Antibody changes at the surface of a putative pre-16S rRNA nuclease

An arginine projecting from a strand of the target lay where the heavy and light chains of the starting antibody met. The target was a putative pre-16S rRNA nuclease from a Planctomycetota bacterium, possibly a single domain of it, and the binder was an Fv fragment. All structures and effects described here were computed, not measured.

Target sequence: MRNAGAALALDLGAKRCGLAVTDALRLSLQPLDALPHGLEDPRLADALASLFDERDLCTFVLGLPLNMDGSEGPAAQAVRACGARLAARFPAVRVTYQDERLSSKEAEELLREQGLHGRKARAARDSASALVILRDWIRAQEP

Starting design: VH: EVKLEESGGGLVQPGGSMKLSCAASGFDAGDYFMDWVRQSPEKGLEWVAEIGPKKHPGAIHYAESVKGRFTVSRDDSKSSVYLQMNSLRAEDTGIYYCSGINFQYWGQGTLVTVSA VL: QVVLTQSPGIMSASPGEKVTITCSASSSLNNMYWFQQKPGTSPKLWIYSVFILASGVPARFRGSGSGTSYSLTISRMEAEDAATYYCQQTDHYPFTFGGGTKLEIK

Modelled complex:
Amino acid sequence: MRNAGAALALDLGAKRCGLAVTDALRLSLQPLDALPHGLEDPRLADALASLFDERDLCTFVLGLPLNMDGSEGPAAQAVRACGARLAARFPAVRVTYQDERLSSKEAEELLREQGLHGRKARAARDSASALVILRDWIRAQEP
Amino acid sequence: EVKLEESGGGLVQPGGSMKLSCAASGFDAGDYFMDWVRQSPEKGLEWVAEIGPKKHPGAIHYAESVKGRFTVSRDDSKSSVYLQMNSLRAEDTGIYYCSGINFQYWGQGTLVTVSA
Amino acid sequence: QVVLTQSPGIMSASPGEKVTITCSASSSLNNMYWFQQKPGTSPKLWIYSVFILASGVPARFRGSGSGTSYSLTISRMEAEDAATYYCQQTDHYPFTFGGGTKLEIK
């Protein structure tokens, strides 16, 4: 397997951003503490830049909040606008999207399964949807 | 001013080899994903290969039709990307474009004709 | 590989007419690009991220769609819009283009 670089999933909310990351070989997934910056917050990019400097990130995966019928509403369009801003700010990082319509149920099940302690338990709760977004995106990359 | 300029195209016989160059100015090509796209009347636009930024050296991908025959590479000291084409076939005939910054910028293209 | 099928292959429109060009994907996608190309020139990025117009693209253009069905719409055709339009997906390697739609002015 070639080193594809780490991927970071973003669950963009109005006031906060859930985060999950892979290792550089995309073999393991880890939740990170959520950022206190939503999709419209101009400080979000600077917070992400700190993570970029500390990790070998090559891809951002933004959860795409489609309507249940699969159509795009204002929420999905706001995420795409945020993605365009991130792509301009991070030219070495590819920005892509992942349909998140059914991720809430799987996030709840993931939390029940993990048995986490301390900081990892808090990160898992705060970023559970980002974990599901990232896992779903990785599955979609497999043949 | 961002510019991409392809060169190296021409006439070549089937089974032959050719190396295309893409020179970038106005930005550092080593900081971006860079792509080769070709165009022919029969097939329209066809993505050929991608090379990632220098910090992601394993981010290299090929279209199935060229895998094993074409090699994409870069020379960061010249802000240039290359496409080495071997075992050329008639169906490889077309205009070859270099594209960068998420397909926002394209060169003028260089014509490759593979004909007996 | 994801196959993109554009429809129609060729069409004509009079000035002021609404034009719709479609792009159908063989599997569900989360992103779509559109390019405009005039004879003798390189493709130009026209629409990205499904609906965002590239710099300098007139507001009469609109991108839309999701899943397997995407569209480029011109609300009122102008003579300068005559060109070939291509859709492209970058969700999965290999990246693929549609076959193109040649739009002519009547």
């Amino acid at each position: 397997m070639r080193n594809a670089g780490a991927a970071l999933a973003l669950d963009l909310g109005a006031k906060r951003c859930g985060l999950a990351v892979t290792d550089a070989l995309r073999l393991s997934l880890q939740p990170l503490d959520a950022l206190p910056h939503g999709l419209e917050d101009p400080r979000l990019a600077d917070a992400l830049a700190s993570l970029f400097d500390e990790r070998d990130l090559c891809t951002f995966v933004l959860g795409l909040p489609l309507n249940m019928d699969g159509s795009e509403g204002p929420a999905a369009q706001a995420v795409r606008a945020c993605g365009a801003r991130l792509a301009a700010r991070f030219p070495a990082v590819r920005v892509t999207y992942q349909d998140e319509r059914l991720s809430s149920k799987e996030a709840e099940e993931l939390l029940r399964e993990q048995g986490l302690h301390g900081r990892k338990a808090r990160a898992a709760r705060d970023s559970a949807s980002a974990l599901v977004i990232l896992r779903d995106w990785i599955r979609a990359q497999e043949p | 001013e961002v510019k991409l300029e392809e060169s190296g195209g021409g006439l070549v016989q089937p089974g032959g080899s050719m190396k295309l160059s893409c020179a970038a100015s106005g930005f550092d090509a080593g900081d971006y994903f860079m792509d080769w796209v070709r165009q022919s009347p029969e097939k329209g636009l066809e993505w050929v290969a991608e090379i990632g930024p220098k910090k992601h050296p394993g981010a290299i991908h090929y279209a199935e039709s060229v895998k094993g025959r074409f090699t994409v590479s870069r020379d960061d000291s010249k802000s240039s990307v290359y496409l080495q084409m071997n075992s050329l076939r008639a169906e490889d005939t077309g205009i070859y474009y270099c594209s960068g910054i998420n397909f926002q910028y394209w060169g003028q293209g260089t014509l490759v004709t593979v004909s007996a | 590989q994801v196959v993109l099928t554009q429809s129609p292959g060729i069409m004509s429109a009079s000035p002021g007419e609404k034009v719709t060009i479609t792009c159908s994907a063989s599997s569900s996608l989360n992103n779509m690009y559109w390019f405009q190309q005039k004879p003798g020139t390189s493709p130009k990025l026209w629409i990205y991220s499904v609906f965002i117009l590239a710099s300098g693209v007139p507001a009469r253009f609109r991108g839309s769609g999701s899943g397997t069905s995407y569209s480029l719409t011109i609300s009122r055709m102008e003579a300068e819009d005559a060109a070939t339009y291509y859709c492209q997906q970058t969700d999965h390697y290999p990246f693929t283009f549609g076959g193109g739609t040649k739009l002519e002015i009547k």

The prefixes H: and L: mark the binder's heavy and light chains, each numbered sequentially rather than by an antibody scheme. Unprefixed residues belong to the target. Initially, H:Glu50 formed a salt bridge with the strand arginine, Arg94, while the light chain lay against Tyr97 and the helical Arg80. Each design was made from, and compared with, the best so far, called the template.

1. The first design changed L:Asn31, a CDR-L1 residue resting against Tyr97, to Gln. Predicted affinity stayed about the same, and the template was retained. The longer amide kept the Tyr97 contact and hydrogen-bonded to Thr96, while L:Ser49 gained a hydrogen bond to Arg80. These bonds may have done little more than replace bonds to water.

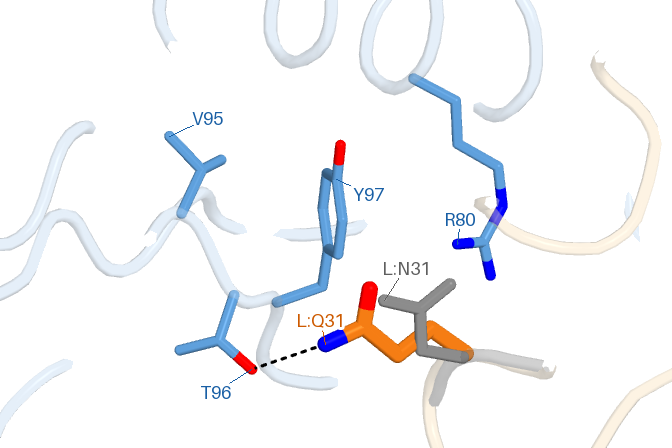
L:Asn31 to Gln near Arg80, Thr96 and Tyr97, with the old side chain gray, the new one orange and target residues blue. Only one of the repeated predictions is pictured each time, with dashes for its possible hydrogen bonds; some don't hold up in repeat predictions, and the text doesn't count them.

2. H:Phe33, which lay against Arg94 from CDR-H1, was changed to Leu. The design was predicted to bind far worse and was discarded. The model could not place it reliably on the target. An aromatic face can stack against arginine, and branched leucine probably could not substitute for it.

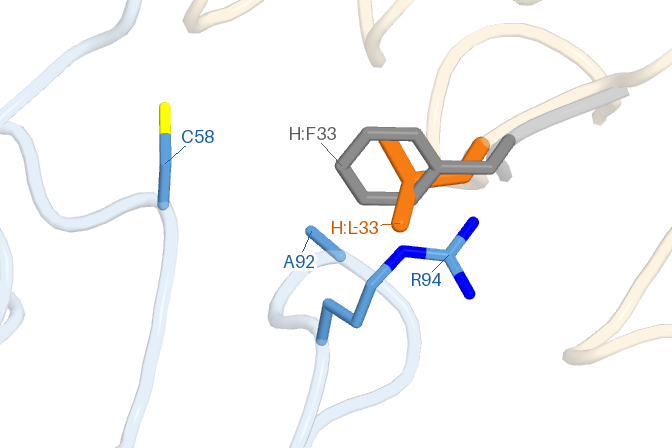
H:Phe33 to Leu, with Cys58, Ala92 and Arg94.

3. Three changes came together: H:Phe33 to Lys, H:Gly58 to Leu and L:Val50 to Ile. The phenylalanine had contacted Arg94, the CDR-H2 glycine had grazed Arg2 and Asn3, and the CDR-L2 valine had pressed against Arg80. The modelled interaction became much weaker, and the template stood. No dependable binding arrangement emerged. Replacing a ring with a positive charge beside Arg94 was a plausible cause, although the changes could not be separated.

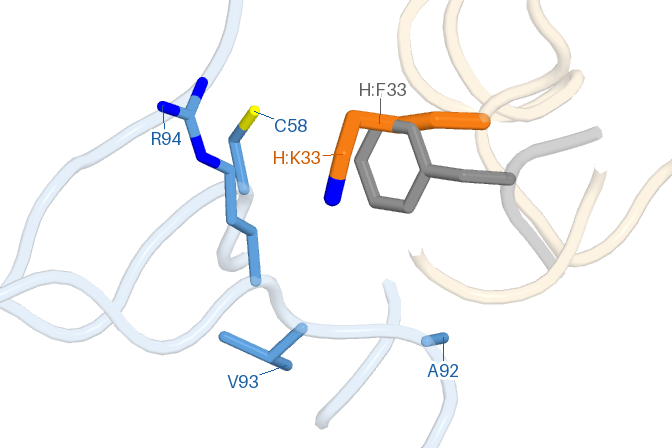
H:Phe33 to Lys, with Cys58, Ala92, Val93 and Arg94.

4. L:Asn31, the neighbour of Tyr97, was changed to Asp. This design was expected to be a stronger binder and became the template. Aspartate preserved the packing on Tyr97 and formed a salt bridge with Arg80. Since it is nearly the same shape as asparagine, and neutral glutamine had made no difference, the negative charge probably supplied the gain.

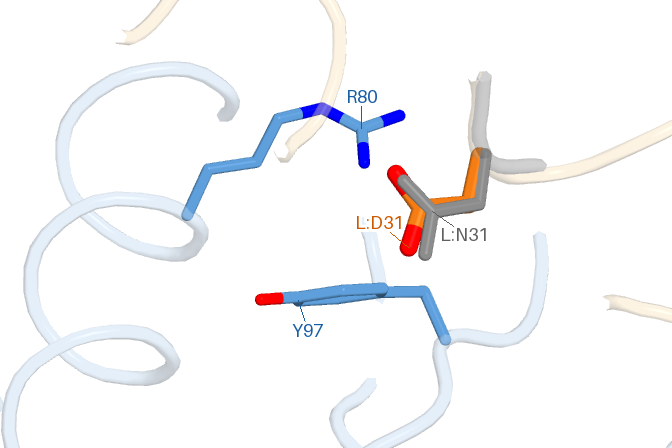
L:Asn31 to Asp, with Arg80 and Tyr97.

5. This design combined H:Asp31 to Arg, H:Phe33 to Asp and L:Asn30 to Ala. In CDR-H1, the aspartate had brushed Pro91 and Ala92, and the ring had covered Arg94. L:Asn30 in CDR-L1 had packed against Tyr97 and Gln98, hydrogen-bonding to the backbone of Tyr97 and Asp99 and, through its own backbone, to Arg80. Predicted affinity was far lower, and none of the changes was kept. The complex was too uncertain for contacts to be assigned. Losing either the ring or the well-connected amide might have been responsible.

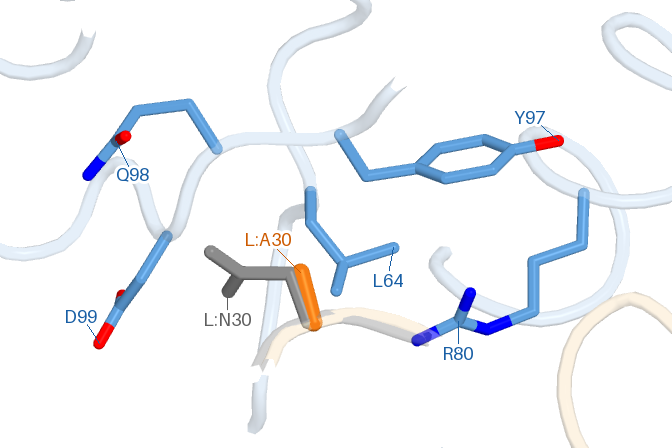
L:Asn30 to Ala, laid onto the earlier design's pose, with Leu64, Arg80, Tyr97, Gln98 and Asp99.

6. L:Tyr48, a framework residue in marginal contact with Ala84, was changed to Leu. The modelled interaction was essentially unaltered, so the tyrosine remained. Leucine made no persistent contact with the target, and there had apparently been little to lose.

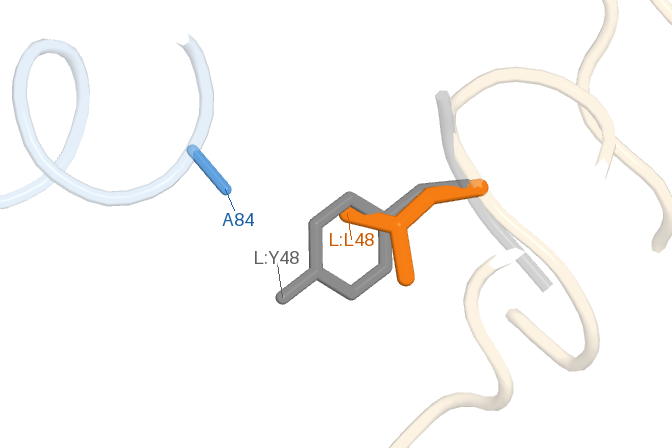
L:Tyr48 to Leu, with Ala84.

7. L:Val50, which sat against Arg80, was changed to Trp. The result was expected to be a much weaker binder and was set aside. Its position on the target could not be established. The large indole probably did not fit the space that valine occupied against the helix.

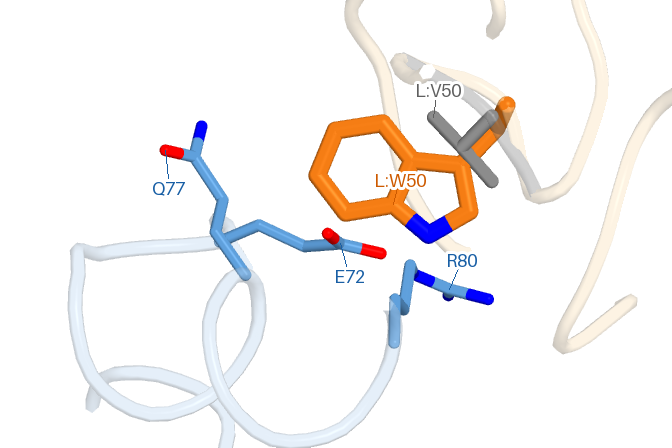
L:Val50 to Trp, laid onto the earlier design's pose, with Glu72, Gln77 and Arg80.

8. H:Phe33, the ring against Arg94, was changed to Tyr. The design was predicted to bind worse and was not adopted. Tyrosine still packed on Arg94, and both it and H:His56 gained contact with Ala92. The contacts did not explain the loss, though the hydroxyl may have been awkward to accommodate.

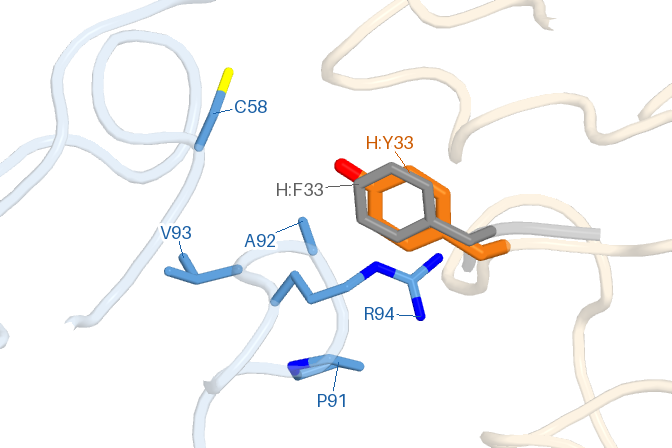
H:Phe33 to Tyr, with Cys58, Pro91, Ala92, Val93 and Arg94.

9. In CDR-L3, L:Tyr93, which only skimmed Arg94, was changed to Phe. Predicted affinity was higher, and this design became the template. Phenylalanine touched Arg94 just as lightly, leaving no evident structural reason for the improvement.

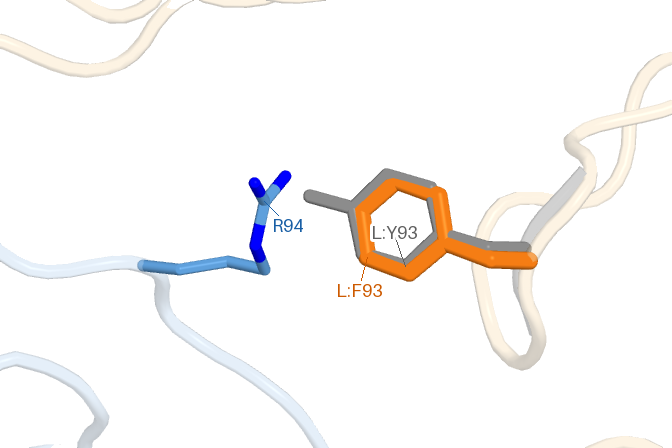
L:Tyr93 to Phe, with Arg94.

10. The light chain received three changes: L:Phe51 to Gln, L:Asp91 to Asn and L:Phe93 to Thr. The CDR-L2 ring of L:Phe51 had lain on Gln77 and Arg80, while the two CDR-L3 residues had grazed Gln141 and Arg94, respectively. The modelled interaction became weaker, and the template was unchanged. L:Gln51 retained only Gln77, L:Asn91 hydrogen-bonded to the Tyr97 backbone, and L:Thr93 had no lasting contact. The heavy chain gained a salt bridge from H:Asp35 to Arg94 and packing on Cys58 and Gly5, but CDR-H2 lost contacts with Leu57 and Ala92. Removing the aromatic cover from Arg80 may have contributed, although no change was tested alone.

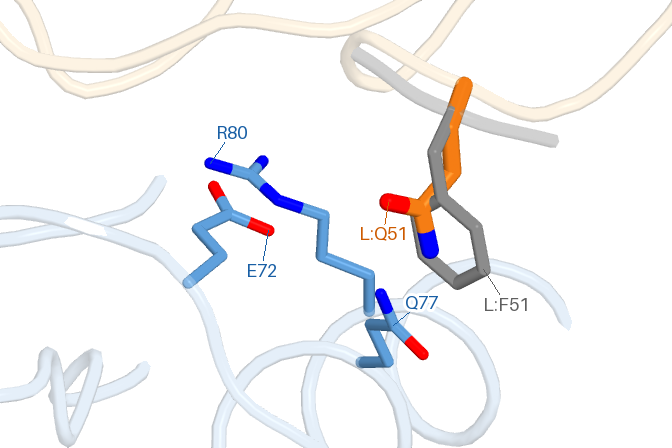
L:Phe51 to Gln, with Glu72, Gln77 and Arg80.

11. The next design carried H:Pro53 to Arg, H:Gly58 to Gln and L:His92 to Phe. In CDR-H2, the proline had rested on Ala92 and the glycine had brushed Asn3, while the CDR-L3 histidine had packed on Ala140. The design was predicted to bind better, and all three changes entered the template. H:Arg53 formed a salt bridge with Asp56, hydrogen-bonded to the Leu57 backbone and lay against Cys58. H:Gln58 reached Arg2, and L:Phe92 kept the Ala140 contact. Nearby, H:Tyr32, H:Phe33 and H:His56 gained packing, although H:His56 lost its bonds to the Leu57 and Ala92 backbones and L:Ser49 no longer packed on Arg80. The new charge pair was a plausible source of the gain, but its share was not isolated.

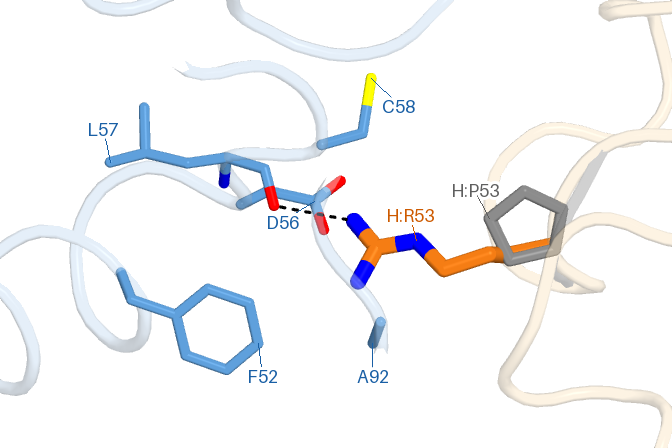
H:Pro53 to Arg, with the old binder laid onto the new pose, near Phe52, Asp56, Leu57, Cys58 and Ala92.

12. L:Phe93, still at the fringe of Arg94, was changed back to Tyr. Predicted affinity hardly moved, and phenylalanine was retained. Tyrosine now hydrogen-bonded to Arg94, and H:Asp35 gained a salt bridge to the same residue. Set beside design 9, this suggested that the preference between the two rings depended on their surroundings.

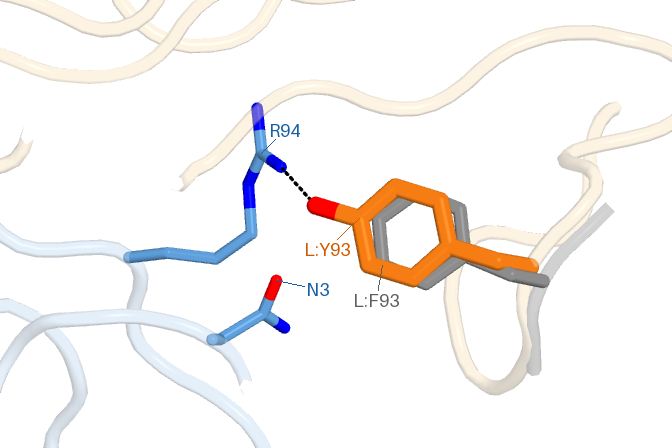
L:Phe93 to Tyr, with Asn3 and Arg94.

13. H:Tyr32 to Leu, H:Phe33 to Trp and L:Phe93 to Leu were introduced together. The CDR-H1 tyrosine had covered Pro91 and Ala92, its neighbour had packed on Cys58 and Arg94, and L:Phe93 had lightly touched Arg94. The design was expected to be a far weaker binder and was dropped. H:Leu32 made no stable contact, whereas H:Trp33 kept both partners and added Arg2, and L:Leu93 met Met1. Lost packing on the Pro91 loop or crowding by the indole could have outweighed these additions.

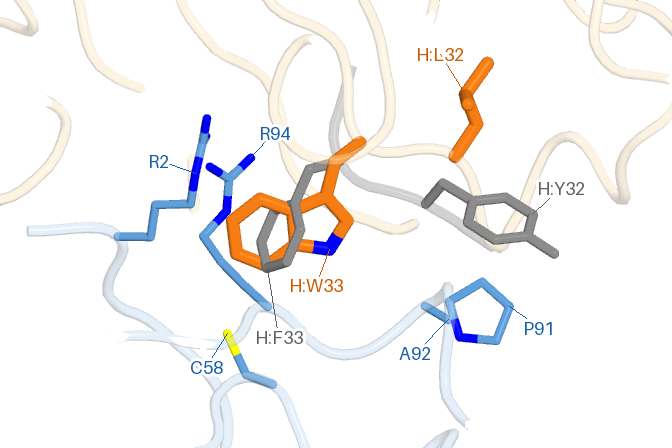
H:Phe33 to Trp and H:Tyr32 to Leu, with Arg2, Cys58, Pro91, Ala92 and Arg94.

14. L:Phe92, which lay on Ala140, was changed to Glu. Predicted affinity was lower, and the template was kept. Glutamate made only glancing contact with Ala140. A flexible, charged side chain probably suited this small nonpolar patch less well than the rings of histidine or phenylalanine.

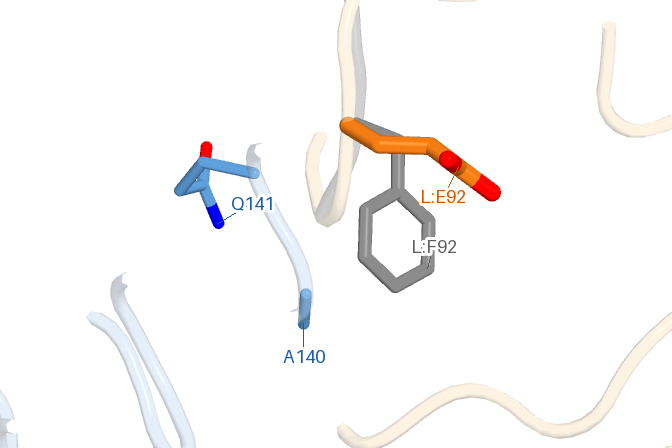
L:Phe92 to Glu, with Ala140 and Gln141.

Design 11 was the best overall. It was predicted to bind far better than the starting antibody, with a confidently modelled interface, and carried H:Pro53 to Arg, H:Gly58 to Gln, L:Asn31 to Asp, L:His92 to Phe and L:Tyr93 to Phe.

Final design: VH: EVKLEESGGGLVQPGGSMKLSCAASGFDAGDYFMDWVRQSPEKGLEWVAEIGRKKHPQAIHYAESVKGRFTVSRDDSKSSVYLQMNSLRAEDTGIYYCSGINFQYWGQGTLVTVSA VL: QVVLTQSPGIMSASPGEKVTITCSASSSLNDMYWFQQKPGTSPKLWIYSVFILASGVPARFRGSGSGTSYSLTISRMEAEDAATYYCQQTDFFPFTFGGGTKLEIK

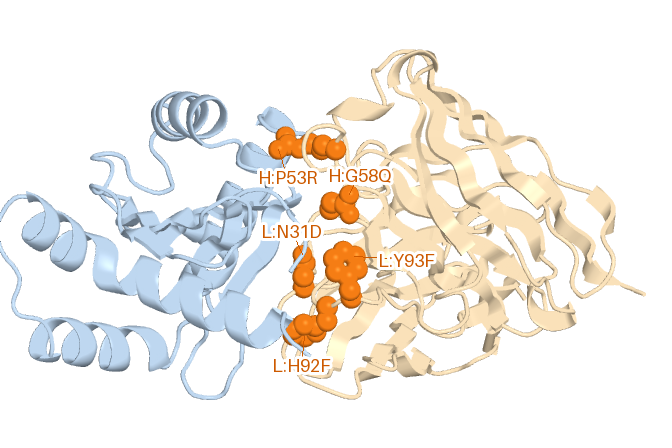
The whole final complex, with the target pale blue, the binder pale orange and side chains that differ from the start as orange spheres.

Overall, the predictions favored a binder that met both Arg94 and Arg80 with an acidic partner and nonpolar packing. At Arg94 these came from H:Glu50 and H:Phe33, and every design that replaced this phenylalanine was predicted to bind worse. At Arg80 they came from L:Asp31, the compact L:Val50 and the ring of L:Phe51. A ring at L:92 suited Ala140, and either phenylalanine or tyrosine served at L:93 in the final setting. Support for H:Arg53 opposite Asp56, H:Tyr32 over Pro91 and L:Asn30 along the Tyr97 strand came from their contacts and from combined changes, and was less certain. The predictions argued against replacing H:Phe33, putting a bulky ring at L:50 or placing an acid at L:92, and extra hydrogen bonds alone did not reliably raise modelled affinity.